# A nanobody against the helical face of an anti-sigma factor antagonist

The site on this Actinophytocola anti-sigma factor antagonist poses a problem of mixed chemistry. Its helices place charged side chains among small alanines and serines and scattered hydrophobic groups. A binder has to cover that surface while finding partners for the polar groups it takes out of water.

Target sequence: MLRIRRRTVTGGVAIVSVAGEIDLVTADTFRDSLSPHLSDPTTTLLVCDLSQVEFLGCIGLSILVDARSALTARGARLSVVANNPAVLRPVTVTGLRDVLRLSPDLPAALDQSTVD

Starting nanobody (VHH): QVQLQESGGGLVQPGGSLRLSCAASGSISSIGTMGWYRQAPGKQRELVAAITRLGITYYADSVKGRFTISRDNAKNTVYLQMNSLKPEDTAVYYCTAVGFLSDGQYWGQGTQVTVSS

Folding the sequences together gives this model.
């Protein structure tokens, strides 16, 4: 079961909030939630809030890394909110902490538009 | 390191078609999104089309419906089919690739596309 909320804020920021399990069964739903923002030239930062995700499978990691590379290709950025073991453990075990920009909460993710 | 080699550019009349190809070599197992930028004289470089490793596509509004991007992951090659070409499509087209597991972005040397009567 996967629940998704999508919203935009000023300054080219899009937020996709995800709850439930990201696995082979739900992968298409997860991918489709990100796709409009990957294609939107006005989106300069996509925040993927996974704080309510209960399981993050390998396909979900691949979708996130794919989204990061797509945004980078056009000069935009991906930020991932991850503050629970269901997300932090698979990201850590796969060595993707250096690839995915993790933030502990939404305010921290939104600060990624600042200098640093 | 990744090297990108473009081909398929040239001179074509308005309404004509060209197909650009870009083959990647080097550390190719780490390639994520591939795409095409173009730059006309006196203008800024612009992203024309991109396709992710998982097949998600992007197109600039000016080329939607006329250009199609595709990739062959087995050959690490990206293609840009350009139909219904217009004089405003005249530019140097640059292949680009972004790392799948790294932050690197790589560029080809460019291929000239000229659309003229």
């Amino acid at each position: 079961m996967l629940r998704i909320r999508r919203r935009t804020v000023t300054g080219g920021v899009a937020i996709v909030s995800v709850a439930g399990e990201i696995d082979l069964v739900t992968a298409d739903t997860f991918r489709d939630s990100l796709s409009p923002h990957l294609s939107d030239p006005t989106t300069t930062l996509l925040v993927c809030d996974l704080s309510q995700v209960e399981f993050l499978g390998c396909i979900g990691l691949s979708i996130l890394v794919d989204a990061r590379s797509a945004l980078t290709a056009r000069g935009a950025r991906l930020s991932v909110v991850a503050n629970n073991p269901a997300v932090l453990r698979p990201v850590t075990v796969t060595g993707l902490r250096d690839v995915l920009r993790l933030s502990p909460d939404l305010p921290a993710a939104l600060d990624q538009s600042t200098v640093d | 390191q990744v090297q990108l080699q473009e081909s398929g550019g040239g001179l074509v009349q308005p309404g004509g078609s060209l197909r650009l190809s870009c083959a990647a070599s080097g550390s190719i197992s780490s390639i994520g999104t591939m795409g095409w930028y173009r730059q006309a004289p006196g203008k800024q470089r612009e992203l024309v089309a991109a396709i992710t490793r998982l097949g998600i596509t992007y197109y600039a509004d000016s080329v939607k419906g006329r250009f199609t991007i595709s990739r062959d992951n087995a050959k690490n090659t990206v293609y840009l089919q350009m139909n219904s070409l217009k004089p405003e499509d005249t530019a140097v087209y640059y292949c680009t690739a972004v790392g799948f597991l790294s932050d690197g972005q790589y560029w080809g040397q460019g291929t000239q596309v000229t659309v003229s009567s």

Every structure and effect on binding described here is computed, not measured. Residues are numbered sequentially along each chain, without an antibody numbering scheme. Each variant makes one change to the incumbent, the best design so far, and is compared with it.

## The CDR3 charge and the CDR1 backbone

Changing binder Asp103 to Arg is predicted to be very harmful. The aspartate forms a salt bridge with target Arg68, whereas the variant has no reliable docked structure. Putting positive charge against positive charge probably turns an attraction into a repulsion.

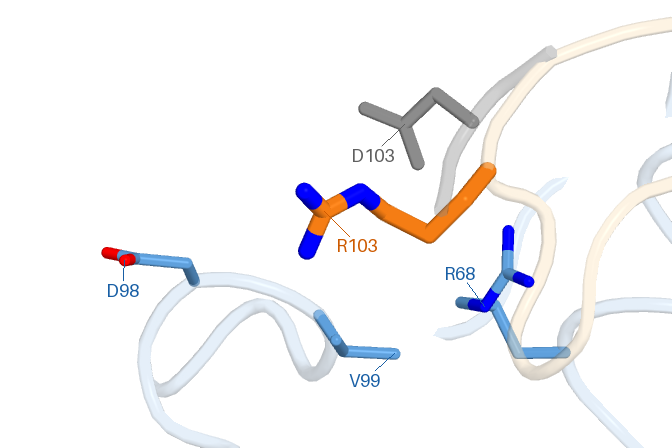
Asp103 to Arg, overlaid on the incumbent's pose near target Arg68, Asp98 and Val99, with the old side chain gray, the new one orange and target residues blue. Each close-up shows one of several predicted models, with close polar atoms joined by dashes; the description keeps to bonds found in a majority of the models.

With Gly32 to Leu in CDR1, the nanobody is far less likely to bind, by the model. The glycine only grazes target Ser69, and the variant cannot be placed with confidence. So slight a contact explains little, but the loop may need glycine's small size or backbone freedom.

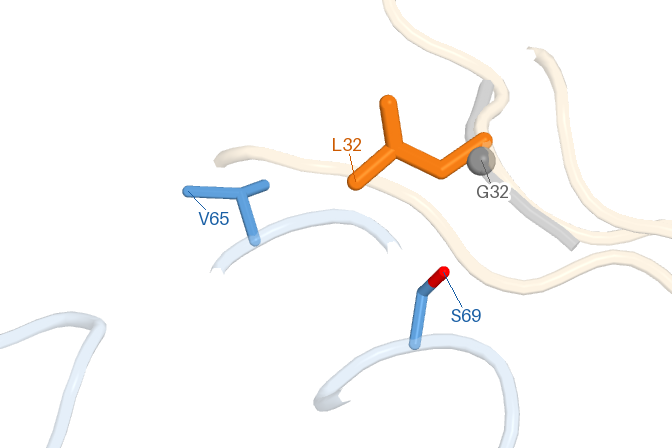
Gly32 to Leu, beside target Val65 and Ser69.

Asp103 to Ser is predicted to be harmful, though less so than arginine. Serine cannot form the salt bridge with target Arg68, and the binding mode becomes uncertain. Since even a neutral residue does worse, the negative charge itself appears to contribute.

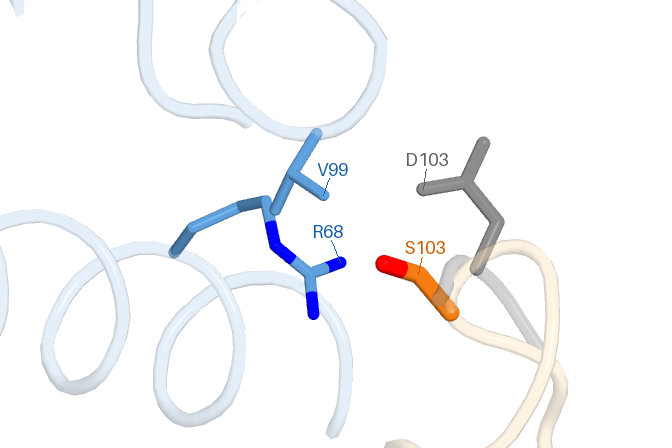
Asp103 to Ser, overlaid on the incumbent's pose near target Arg68 and Val99.

## Side chains of CDR2 and CDR1

The model rates Tyr58 to Gly as much less likely to bind. The tyrosine rests against target Ser39, and without it no dependable complex emerges. Glycine removes the whole ring and may also loosen the binder's strand.

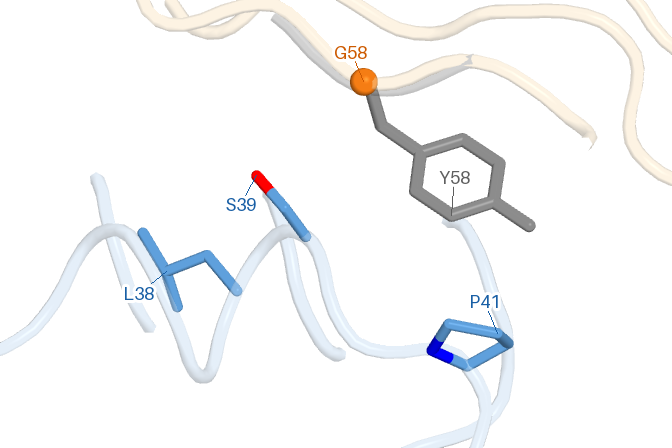
Tyr58 to Gly, overlaid on the incumbent's pose near target Leu38, Ser39 and Pro41.

Thr33 to Pro does severe predicted harm. This CDR1 threonine lies against target Ser69, Ala70 and Ala73, hydrogen bonding to Ser69 through both backbone and side chain, and to the backbone of Ala70. The variant has no trustworthy pose, plausibly because proline offers neither a hydroxyl nor a backbone NH.

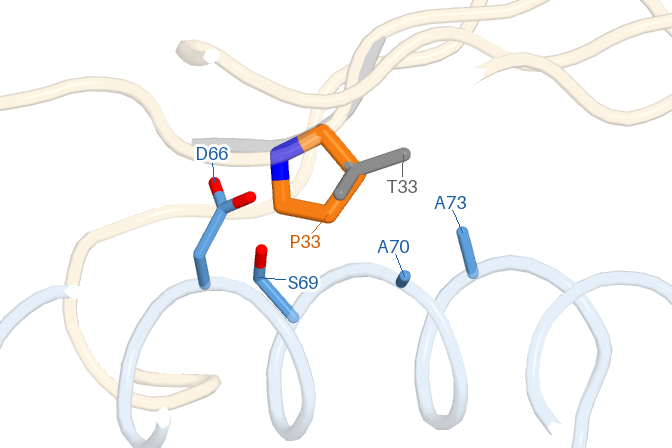
Thr33 to Pro, overlaid on the incumbent's pose near target Asp66, Ser69, Ala70 and Ala73.

Replacing Ile56 with Asn makes binding far less likely, by the model. Isoleucine leans on target Arg31, while the asparagine variant finds no convincing fit. Arginine has a hydrocarbon stem, and a short polar amide is probably a poor cover for it and its surroundings.

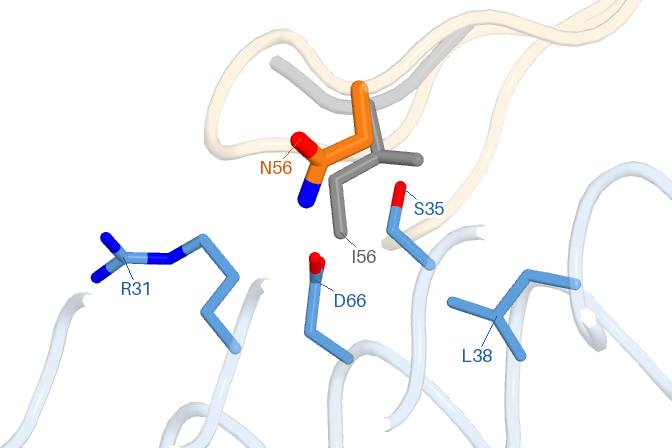
Ile56 to Asn, overlaid on the incumbent's pose near target Arg31, Ser35, Leu38 and Asp66.

Leu54 to Gln is predicted to be strongly harmful. The leucine touches target Ile63 and Asp66, and its backbone hydrogen bonds to Asp66. The variant's position is unresolved. Glutamine could make the same backbone bond, so the likelier loss is the hydrophobic contact with Ile63.

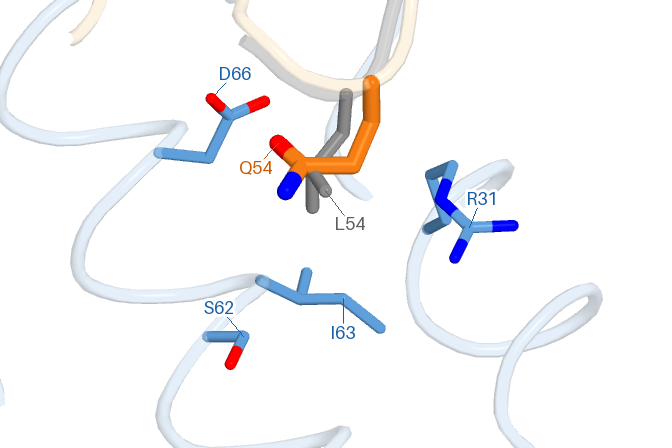
Leu54 to Gln, overlaid on the incumbent's pose near target Arg31, Ser62, Ile63 and Asp66.

## The loops around target Arg68, Ser39 and Ser69

Ser102 to Gly leaves the nanobody less likely to bind, by the model. The backbone at 102 keeps its hydrogen bond to target Arg68 and adds one to Thr72, while binder Leu101 reaches target Val99. However, Arg68 loses both its bond to the binder's Gly99 backbone and its salt bridge with Asp103. A more flexible CDR3 may be trading its hold on Arg68 for less useful contacts.

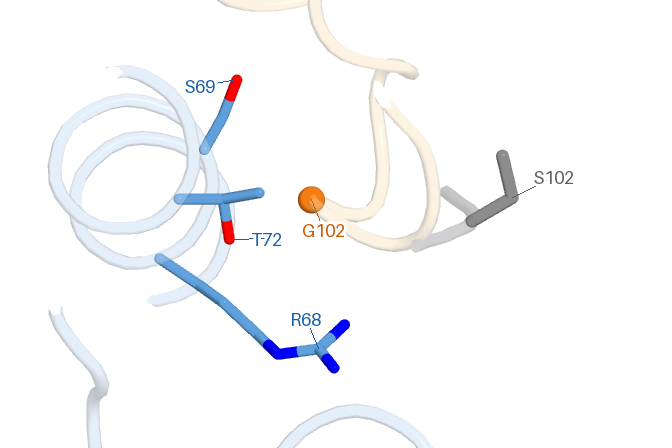
Ser102 to Gly near target Arg68, Ser69 and Thr72, with the incumbent overlaid on the variant's pose.

For Tyr58 to Asp, the prediction is serious harm. The ring that met target Ser39 gives way to a short carboxylate, and the model cannot settle on a complex. Together with the glycine variant, this suggests that the position needs a broad side chain.

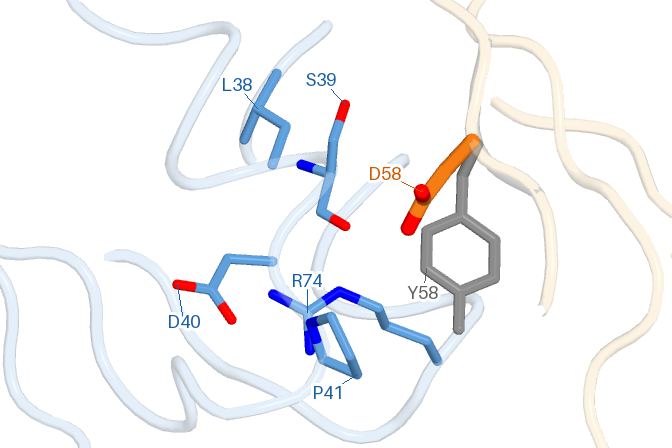
Tyr58 to Asp, overlaid on the incumbent's pose near target Leu38, Ser39, Asp40, Pro41 and Arg74.

Thr33 to Val is much less likely to bind, by the model, and yields no reliable arrangement. Valine has nearly threonine's shape, with a methyl in place of the hydroxyl. That points to the side-chain hydrogen bonds with target Ser69 and Ala70 as the important feature.

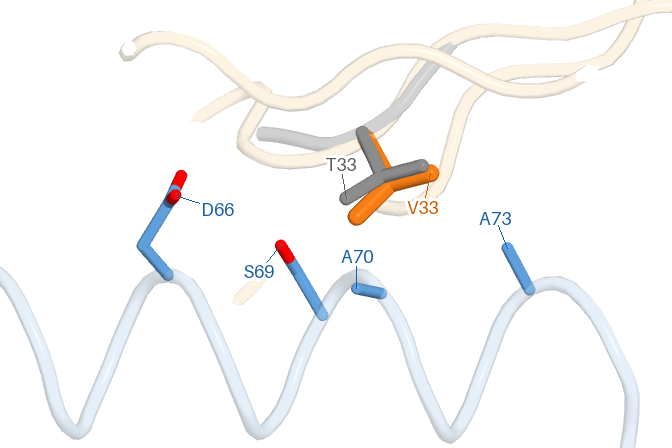
Thr33 to Val, overlaid on the incumbent's pose near target Asp66, Ser69, Ala70 and Ala73.

Changing Thr33 to Trp is also predicted to be very harmful, with the docking left in doubt. Tryptophan lacks the hydroxyl, and its bulk probably cannot fit where threonine sits close against the target helix.

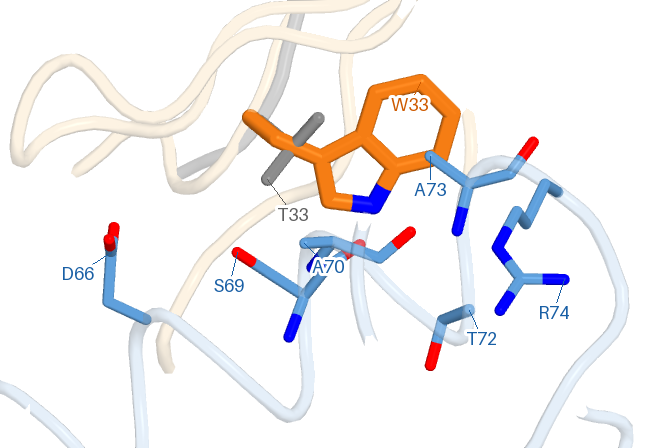
Thr33 to Trp, overlaid on the incumbent's pose near target Asp66, Ser69, Ala70, Thr72, Ala73 and Arg74.

Gly32 to Asp sharply lowers the modelled likelihood of binding. In place of glycine's faint contact with target Ser69, there is no credible pose. A charged residue fares as poorly as leucine, which suggests a constraint on space or backbone shape.

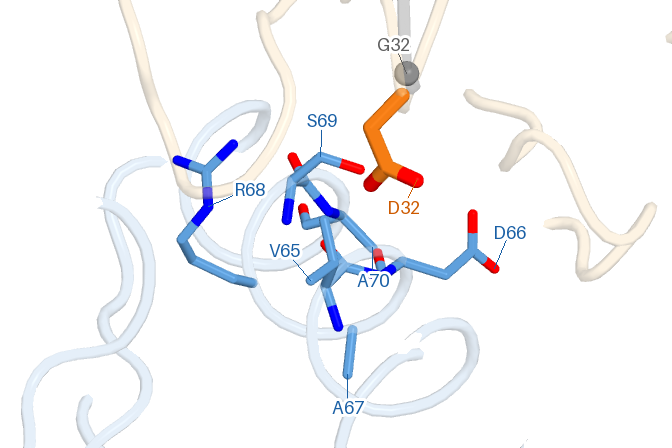
Gly32 to Asp, overlaid on the incumbent's pose near target residues Val65 through Ala70.

## The CDR3 flank and the CDR2 surface

Gly104 to Glu is predicted to be helpful, and this variant replaces the starting design as incumbent. Neither residue touches the target consistently. Elsewhere, binder Leu101 gains contact with target Val99, and Phe100 loses contact with target Asp66. These shifts do not clearly explain the gain, though glutamate might steady the loop or add favorable charge near Arg68.

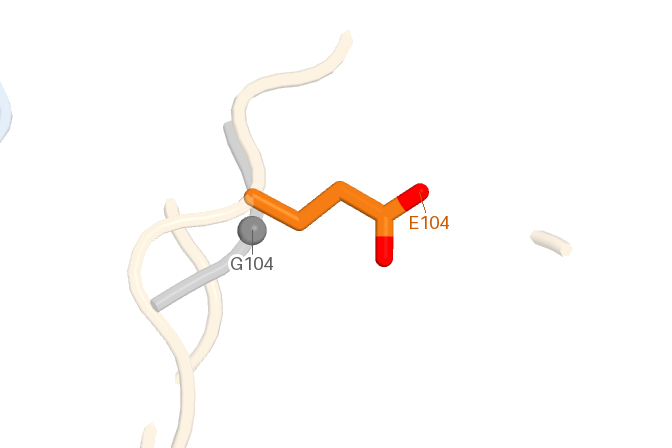
Gly104 to Glu, with no target residue close enough to be drawn.

Ile56 to Phe makes the nanobody more likely to bind, by the model, and is carried forward with Glu104. In the incumbent, isoleucine meets target Arg31 and Leu38, whereas the ring lies across Ser35, Leu38 and Ser39. Binder Leu101 also moves from target Val99 to Val65. Given the asparagine result, this patch appears to suit a large nonpolar surface.

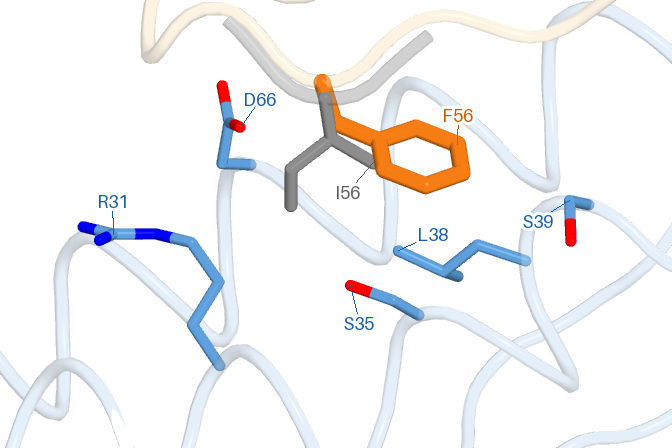
Ile56 to Phe, beside target Arg31, Ser35, Leu38, Ser39 and Asp66.

The model finds Thr52 to Ser helpful, so it joins the incumbent. Serine keeps the hydrogen bond to target Asp66 but gives up threonine's packing against Asp66 and Ala70. Binder Phe56 gains target Arg31 and Ala67 while leaving Ser39, and the Thr33 backbone recovers its bond to Ser69. A salt bridge from binder Asp103 to target Arg101 is lost. Removing the methyl may let neighboring residues settle better against the helix.

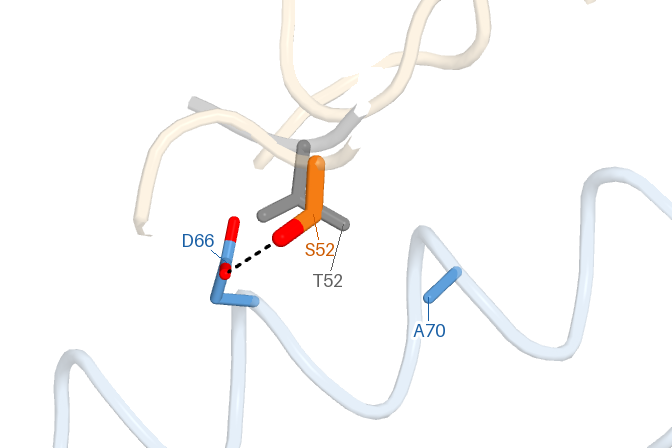
Thr52 to Ser, beside target Asp66 and Ala70.

## Positions 102 and 33 along the central helix

Ser102 to Leu is predicted to be harmless but no real gain, so serine stays. The backbone bond to target Arg68 persists, although binder Leu101 loses touch with target Val65. A contact made through the backbone can evidently survive a quite different side chain.

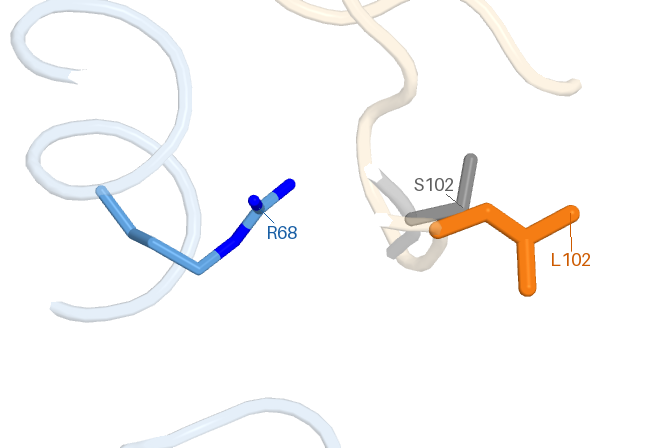
Ser102 to Leu, beside target Arg68.

With Thr33 to Ile, binding is far less likely, by the model. Isoleucine still lies against target Ser69, Ala70 and Ala73, but the position's hydrogen bonds all vanish. Binder Tyr37 also loses its bond to the Ala73 backbone, and Val98 pulls away from target Ser69 and Thr72. As with the other replacements here, packing seems unable to make up for the missing hydroxyl.

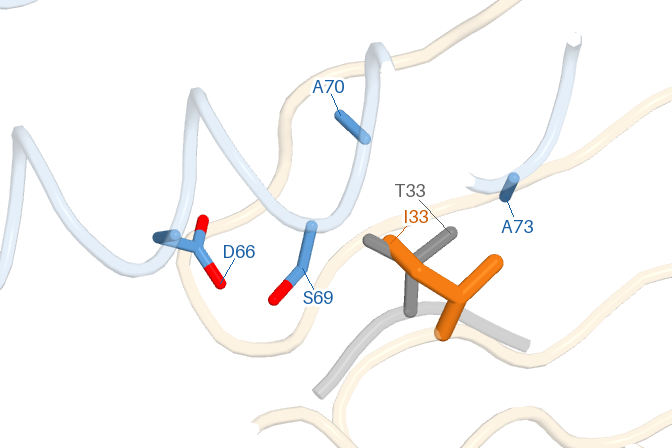
Thr33 to Ile, beside target Asp66, Ser69, Ala70 and Ala73.

Ser102 to Met leaves the predicted likelihood of binding about unchanged and is not kept. Like leucine, it preserves the backbone bond to target Arg68 while binder Leu101 loses target Val65. Of the residues tried here only glycine does harm, consistent with the loop needing restraint more than a particular side chain.

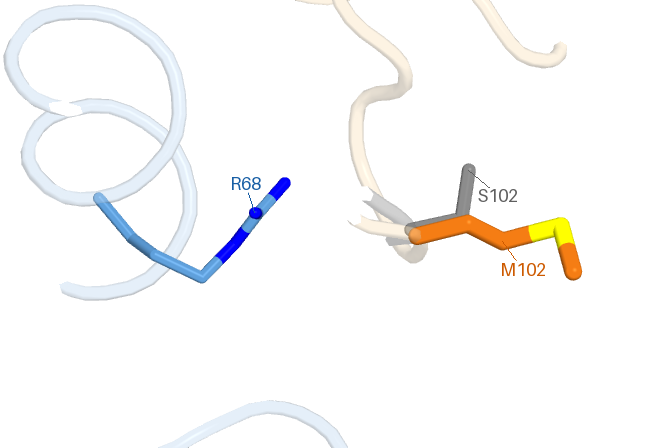
Ser102 to Met, beside target Arg68.

## The whole interface

The best design combines Gly104 to Glu, Ile56 to Phe and Thr52 to Ser. By the model, it is far more likely to bind than the starting nanobody, and its interface is confidently predicted.

Final sequence: QVQLQESGGGLVQPGGSLRLSCAASGSISSIGTMGWYRQAPGKQRELVAAISRLGFTYYADSVKGRFTISRDNAKNTVYLQMNSLKPEDTAVYYCTAVGFLSDEQYWGQGTQVTVSS

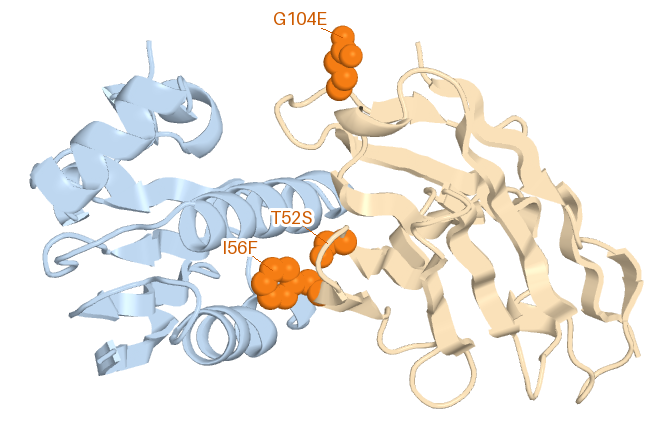
The final complex, with the target pale blue, the binder pale orange and the side chains that differ from the start as orange spheres.

The predictions favor precise polar partners along the target helix from Asp66 to Ala73. Binder position 33 wants threonine, with its hydroxyl reaching Ser69 and Ala70, next to a glycine at 32. Target Asp66 takes a small hydroxyl side chain at 52, along with backbone bonds from 53 and 54. Target Arg68 is held by an aspartate at 103 and the CDR3 backbone at 99, 100 and 102.

Around these, the model prefers nonpolar cover: leucine at 54 against target Ile63, phenylalanine at 56 over Leu38 and its neighbors, and tyrosine at 58 against Ser39, Pro41 and Arg74. Glutamate is favored over glycine at 104, despite making no steady contact. The changes to avoid are nonpolar replacements at 33, added side chains at 32, polar amides at 54 or 56, loss of the ring at 58, glycine at 102, and removal or reversal of the charge at 103.